# A minibinder against an archaeal PIN domain-containing protein

The binder covers a mostly helical surface of a PIN domain-containing protein from Archaea, where leucine, methionine and valine side chains lie among charged and polar ones. All structures and binding effects described here come from computation, and none has been measured.

Target sequence: MERVVLDTNLFINLMIETELTEKAKFLLKKVVTNYKPIILSNIFEETIFILIREELKVRGNISRFHEVIDYIEKRDYKDMKLYKEFINLLNDLNIEFLTNRFDVSDFKDILEGYRLLPNDALIAATCRFYGIRRIATFDDDFRRVKFLKVVEV

Starting binder, 91 residues: NDDDDDDDEARMAEATREIKALLRENIAAFGLDPENPKLQRAAAAFVQILRADVHKGDPNESPEKRHKKLSKAVREFVKEFKRELEAEEAQ

Predicted starting complex, target first:
Amino acid sequence: MERVVLDTNLFINLMIETELTEKAKFLLKKVVTNYKPIILSNIFEETIFILIREELKVRGNISRFHEVIDYIEKRDYKDMKLYKEFINLLNDLNIEFLTNRFDVSDFKDILEGYRLLPNDALIAATCRFYGIRRIATFDDDFRRVKFLKVVEV
Amino acid sequence: NDDDDDDDEARMAEATREIKALLRENIAAFGLDPENPKLQRAAAAFVQILRADVHKGDPNESPEKRHKKLSKAVREFVKEFKRELEAEEAQ
Repeated sequence: MERVVLDTNLFINLMIETELTEKAKFLLKKVVTNYKPIILSNIFEETIFILIREELKVRGNISRFHEVIDYIEKRDYKDMKLYKEFINLLNDLNIEFLTNRFDVSDFKDILEGYRLLPNDALIAATCRFYGIRRIATFDDDFRRVKFLKVVEV
Repeated sequence: NDDDDDDDEARMAEATREIKALLRENIAAFGLDPENPKLQRAAAAFVQILRADVHKGDPNESPEKRHKKLSKAVREFVKEFKRELEAEEAQ
């Protein structure tokens, strides 16, 4: 089966209720059913961080960065559940983890040539390195990347 | 506190068992092969989708209301999968 990278915003809109949640459910089912789902290390880290911040915002109205640090130092991660559910989801669906790999000059060409933010350029450069040609994302910026196809909803 | 965390983990485990039992029942009721690899992958994804819904939902929701919601959702999933499978086979 063709490999597909799952972007951060798919997981966020699945785990947190938004106007895109139904589309996120459809995309997850479509990719797991018909493709080999992949998560990249930078996507994993970003998703974890966002889920921690969102849970703290809801539970304690904690939103500022220093408040997040203070909470974790005093309370650790014991009471947080959302990022743990995400990790369980990855394990239960056997989503393959790949580390970010790229040539620095290739990264620069992708960043500048497609006018991507660095995190997105890292995703695209890693896809090129592994020969992954497809991404599941709600970010239309990836449609500019000529060597990638966005999974259609 | 630690007791609340254990209770929530138990709730999610219970919900997961309930979802999987409903899937088995409906797969059989609709005459689908439970060993179909595509069905197994689709069902695994659907379990995670429903777990996410339960996690987002009201933790104080009655077991009866939760069961009815899950039962309806699982039946619609299996029915939809059957329609898609039959459409693929007709091509």

The binder's helix 2 runs across this surface, from target Thr33 and Asn34, past Lys29 and Lys25, to Leu14 and Glu17. Target residues Lys81 to Leu93 flank it. Each design is made from and compared with the working design, the best one so far, which is initially the starting binder. All substitutions are in the binder.

## The end of helix 2 and the outer contacts

Asp5Ser/Ala52Ile is expected to be a stronger binder. In helix 2, Ala52 only grazes target Leu14, whereas isoleucine rests against both Leu14 and Met15, plausibly filling a hydrophobic space. In helix 1, Ser5 gives up a salt bridge to target Lys81 but removes a negative charge near target Asp79. Either substitution could account for the gain, and both enter the working design.

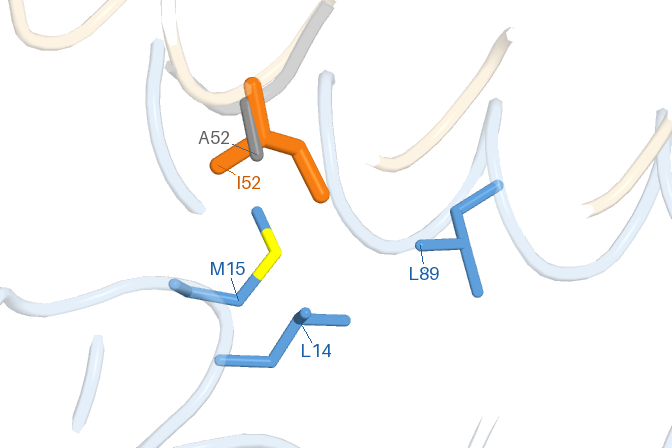
Ala52Ile near target Leu14, Met15 and Leu89, with the old side chain in gray, the new one in orange and target residues in blue. Each close-up shows one of several predicted models, with close polar atoms joined by dashes; the description keeps to bonds found in a majority of the models.

With Lys56Leu, predicted affinity falls. Binder Lys56 hydrogen-bonds to the backbone of target Leu14, lies against Met15 and Ile16, and forms a salt bridge with Glu17. Leucine trades all this for contact with target Leu82, apparently a poor exchange, so lysine stays.

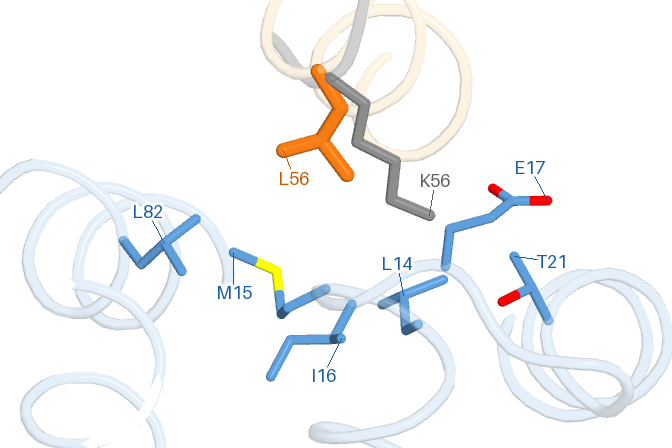
Lys56Leu with target Leu14, Met15, Ile16, Glu17, Thr21 and Leu82.

His55Leu is computed to be favorable. Histidine lies against target Glu85, and leucine reaches Lys81 as well. Although both partners are charged, their hydrocarbon stems can support a nonpolar neighbor, which may explain the gain. Binder Gln48 adds a hydrogen bond to target Asn88, while binder Lys56 loses its contacts with Leu14, Met15 and Ile16. Leu55 joins the working design.

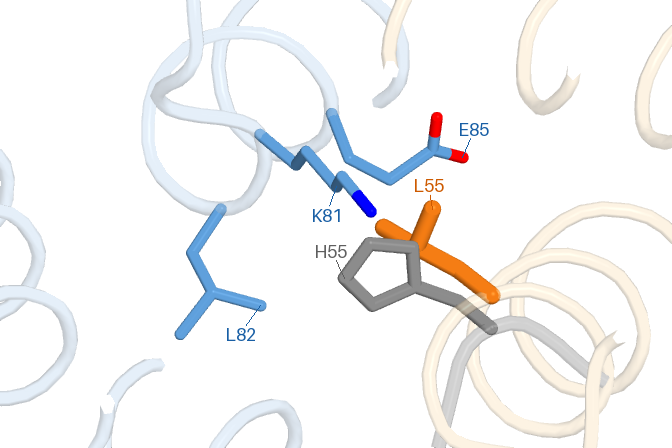
His55Leu with target Lys81, Leu82 and Glu85.

The predicted effect of Lys38Glu/Leu55Gln is negative. Lys38, early in helix 2, touches target Thr33 and hydrogen-bonds to Asn34, but glutamate hardly reaches either. Gln55 keeps contact with target Glu85 and lets go of Lys81. Both ends of the helix lose contacts, so this design cannot apportion the cost, and neither substitution is kept.

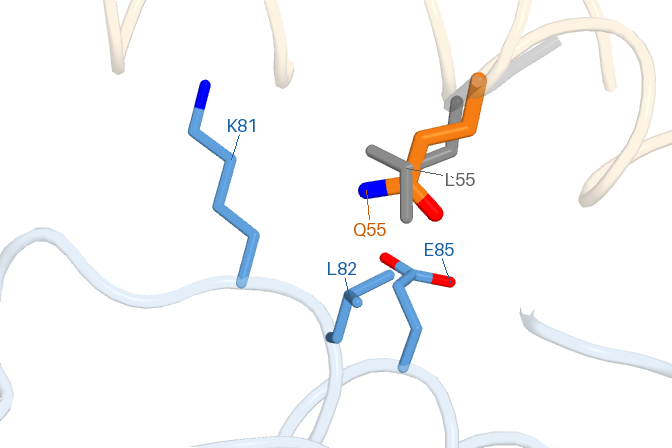
Leu55Gln with target Lys81, Leu82 and Glu85.

## The middle of helix 2

Ala45Leu is expected to be a much weaker binder. Alanine sits against target Lys29 and Val32, and leucine extends to Leu28 and Leu93 too. However, binder Lys38 and Ala42 lose target Thr33, and binder Arg41 loses Met1. The larger side chain probably displaces a closely seated helix, costing more than its added hydrophobic contact returns.

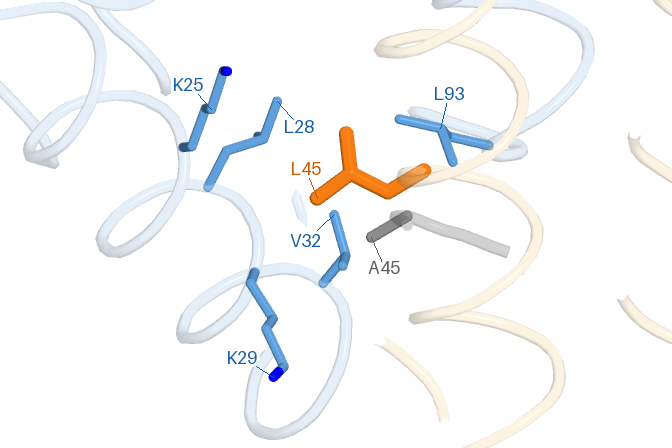
Ala45Leu with target Lys25, Leu28, Lys29, Val32 and Leu93.

Predicted affinity drops sharply with Ile49Lys. Isoleucine lies along target Lys25, so the substitution would put a positive charge beside another in place of a nonpolar contact. Repulsion is a reasonable guess, but the complex cannot be modelled reliably enough to show the new contacts.

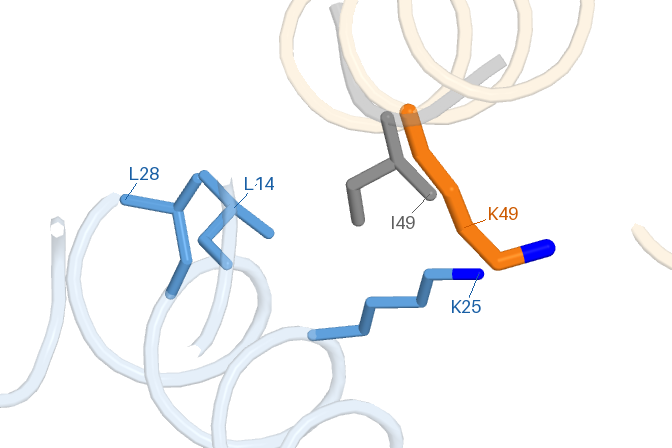
Ile49Lys with target Leu14, Lys25 and Leu28.

## Helix 2 between target Glu17 and Asp92

Leu55Gln by itself is computed to be unfavorable. Glutamine again touches target Glu85 without Lys81, and binder Gln48 loses its hydrogen bond to Asn88. Binder Lys56 regains contact with target Leu14 and Met15, evidently without making up the difference. Glutamine and histidine both fare worse than leucine, suggesting a preference for a nonpolar side chain. Lys38Glu is therefore not needed to explain the earlier loss.

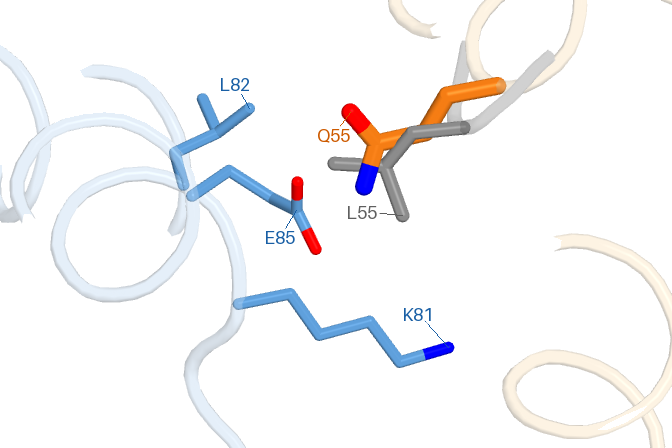
Leu55Gln on its own, beside target Lys81, Leu82 and Glu85.

Lys56Arg leaves predicted affinity about the same. Arginine touches target Glu17 without retaining lysine's salt bridge, and its charge comes near target Lys25. The contacts look poorer and do not explain the even result, though this position may now contribute little. The working design keeps lysine.

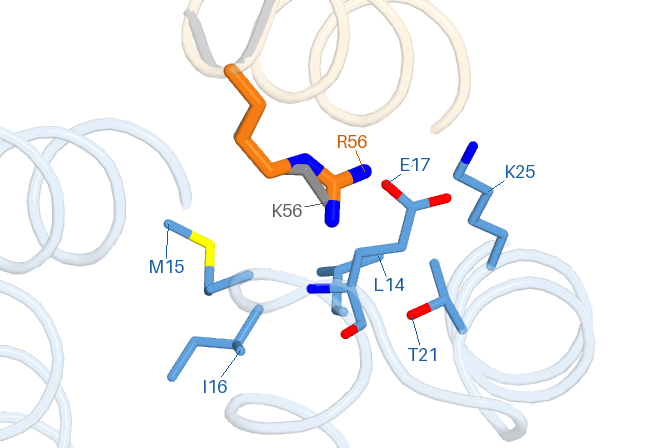
Lys56Arg with target Leu14, Met15, Ile16, Glu17, Thr21 and Lys25.

For Gln48Asn/Ile52Met, the predicted effect is negative. Gln48 hydrogen-bonds to target Asn88 and Asp92 while lying against Leu89 and Leu93. Asparagine, one carbon shorter, retains only Leu89, presumably for lack of reach. Met52 keeps target Met15 but exchanges Leu14 for Glu85. Either change could be responsible.

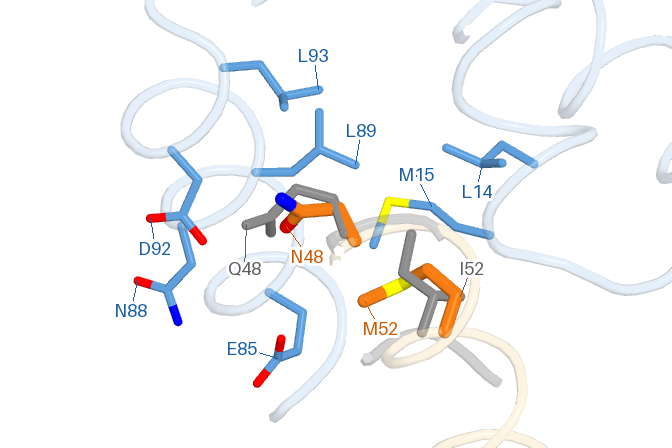
Gln48Asn/Ile52Met with target Leu14, Met15, Glu85, Asn88, Leu89, Asp92 and Leu93.

Lys56Leu, now alongside Leu55, is computed to be roughly neutral and is not adopted. The salt bridge to target Glu17 disappears, and leucine only brushes Met15 and Leu82. The same substitution was unfavorable when Lys56 also engaged Leu14, Met15 and Ile16. With those contacts already gone, there seems to be less to lose, so a residue's value can depend on its neighbors.

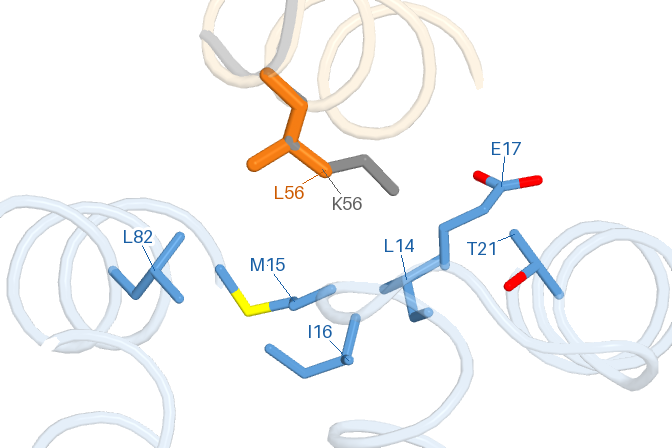
Lys56Leu in the Leu55 background, with target Leu14, Met15, Ile16, Glu17, Thr21 and Leu82.

Arg51Val/Leu55His is expected to be a weaker binder. Valine cannot replace the salt bridge from Arg51 to target Glu85, and histidine makes only glancing contact with Lys81 and Glu85. Because this undoes the favorable His55Leu, the separate cost of losing Arg51 remains unknown.

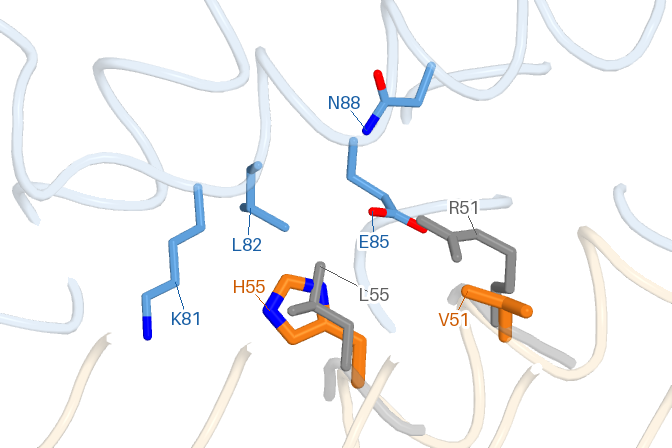
Arg51Val/Leu55His with target Lys81, Leu82, Glu85 and Asn88.

## Around target Thr33 and Asp92

Predicted affinity falls with Asp3Lys/Arg41Met. Asp3, in the binder's N-terminal loop, forms a salt bridge with target Lys78 while sitting near Asp79, whereas lysine finds no stable partner. In helix 2, Arg41 touches target Met1, Val32 and Thr33 and hydrogen-bonds to the Thr33 backbone. Methionine stays against Val32 and Thr33 but loses Met1 and cannot donate that bond. The losses at either position may matter.

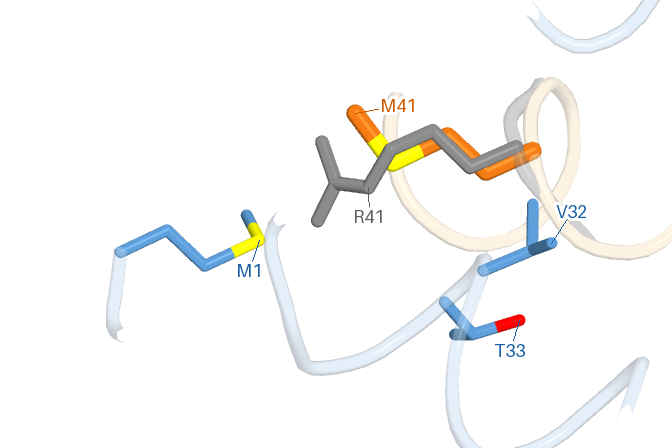
Arg41Met with target Met1, Val32 and Thr33.

Gln48Pro is computed to be strongly unfavorable. Proline remains against target Leu89 and Leu93 but forfeits the hydrogen bonds to Asn88 and Asp92. It also tends to distort a helix, which could explain why distant contacts suffer: binder Lys38 loses target Asn34, and binder Ala42 loses Thr33. A new salt bridge from binder Arg51 to target Asp92 does not compensate.

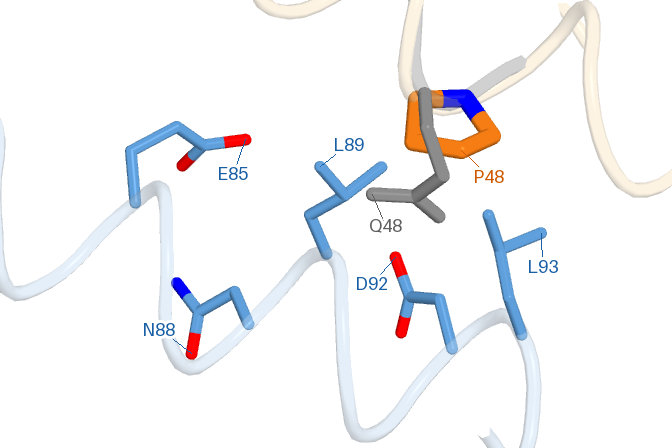
Gln48Pro with target Glu85, Asn88, Leu89, Asp92 and Leu93.

Met12Asn/Ala45Ile has a large negative predicted effect. Met12, in helix 1, has only a marginal contact with target Glu85, while Ala45 sits against Lys29 and Val32. No dependable arrangement of the complex emerges. Crowding at position 45 would agree with the leucine result, but Asn12 could also disturb the binder's own fold.

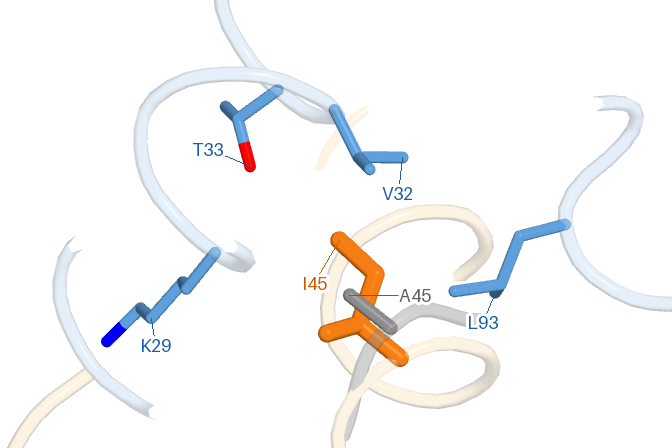
Ala45Ile with target Lys29, Val32, Thr33 and Leu93.

Ala42Arg/Gln48Tyr is expected to bind far more weakly. Arg42 replaces alanine's simple contact with target Thr33 with a hydrogen bond. Tyr48 bonds to the backbone of target Glu85 and touches Asn88 and Leu89, but abandons Asp92 and Leu93. Binder Ala45 loses target Val32 and binder Ile52 loses Leu14, suggesting that one or both bulky replacements shift the helix.

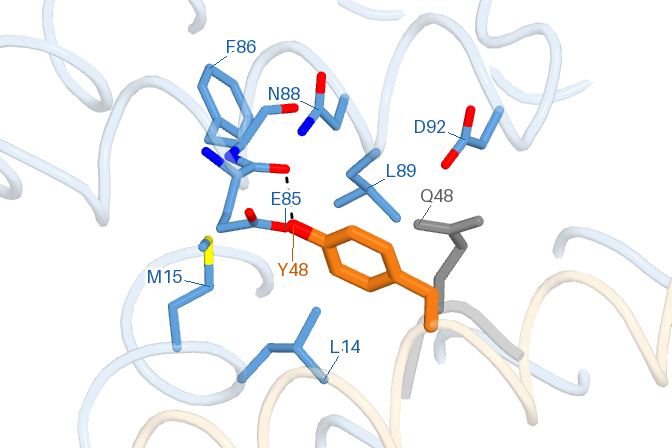
Gln48Tyr with target Leu14, Met15, Glu85, Phe86, Asn88, Leu89 and Asp92.

With Gln48Lys/Asp53His, predicted affinity falls steeply. The pair removes both the amide that bonds to target Asn88 and Asp92 and the negative charge that pairs with target Lys25. Lysine might seem a natural partner for Asp92, but the modelled complex is too uncertain to show such a contact or to separate the substitutions.

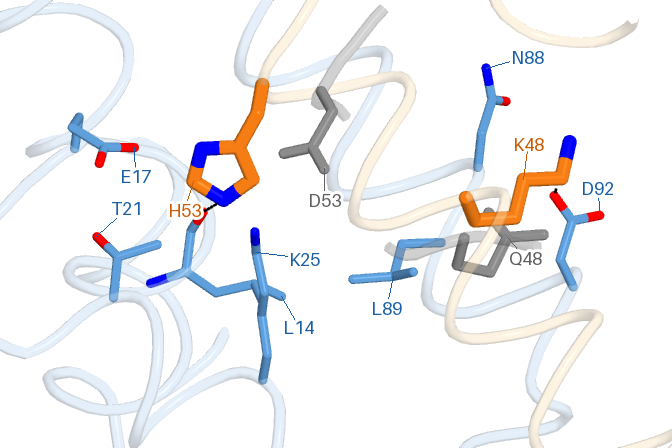
Gln48Lys/Asp53His with target Leu14, Glu17, Thr21, Lys25, Asn88, Leu89 and Asp92.

Asp3Pro/Arg41Tyr is computed to be unfavorable. Pro3 has no lasting contact in place of the salt bridge to target Lys78. Tyr41 covers target Met1 and Val32 but loses Thr33, including the backbone hydrogen bond. Binder Phe77, in helix 3, also parts from target Lys29. As with Asp3Lys/Arg41Met, the two positions cannot be judged separately.

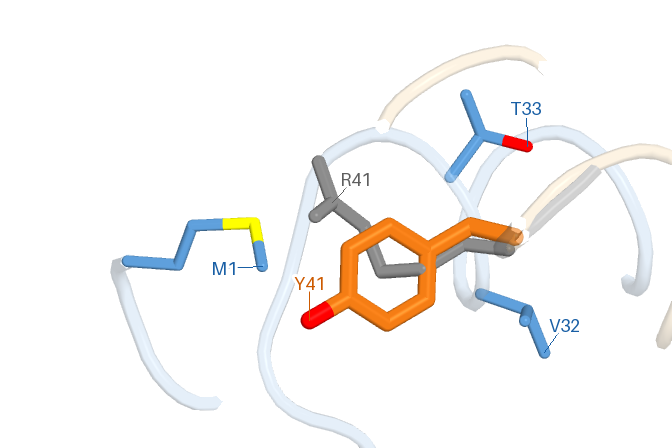
Arg41Tyr with target Met1, Val32 and Thr33.

The predicted effect of Arg41Gln/Ala45Ile is strongly negative. Gln41 replaces arginine's broad contact with a hydrogen bond to the backbone of target Val32. Ile45 touches the same Lys29 and Val32 as alanine, while binder Lys38 and Ala42 come away from Thr33. That loss also accompanies Ala45Leu and points to crowding, though Gln41 may share the cost.

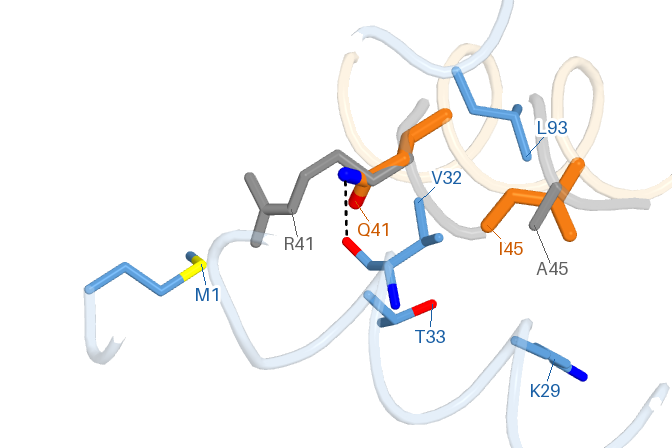
Arg41Gln/Ala45Ile with target Met1, Lys29, Val32, Thr33 and Leu93.

## What the target wants from a binder

The best design carries Asp5Ser/Ala52Ile/His55Leu. It is expected to be a much stronger binder than the starting sequence, and its interface is modelled with confidence.

Best design: NDDDSDDDEARMAEATREIKALLRENIAAFGLDPENPKLQRAAAAFVQILRIDVLKGDPNESPEKRHKKLSKAVREFVKEFKRELEAEEAQ

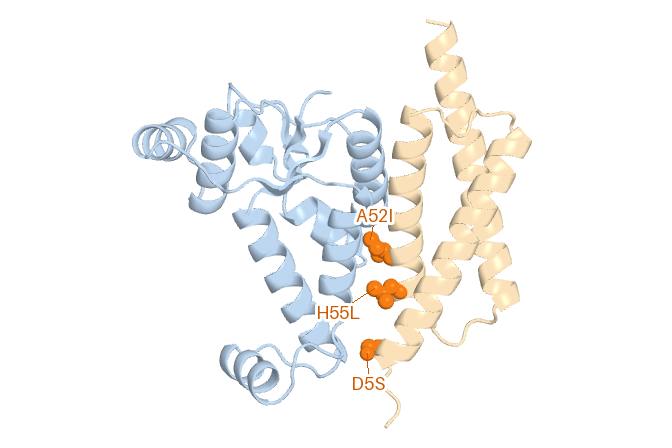
The whole final complex, with the target in pale blue, the binder in pale orange and side chains that differ from the start as orange spheres.

The predictions favor a closely seated helix 2 with nonpolar side chains at binder positions 49, 52 and 55. Ile49 lies along target Lys25, Ile52 meets Leu14 and Met15, and Leu55 spans Lys81 and Glu85. The case for Ile52 is less direct, since it arrives together with Ser5. Position 45 appears to need a small residue such as alanine, and position 48 suits glutamine, which bonds to target Asn88 and Asp92 while covering Leu89 and Leu93.

Around this core, the predictions support keeping binder Lys38, Arg41 and Ala42 near target Thr33, and the salt bridges from binder Asp3, Arg51 and Asp53 to target Lys78, Glu85 and Lys25, respectively. These positions are changed only in pairs, so their individual importance is uncertain. Position 56 accepts lysine, arginine or leucine once Leu55 is present. The predictions argue most strongly against bulk at position 45, proline at 48 and lysine at 49, and also against a polar side chain at 55.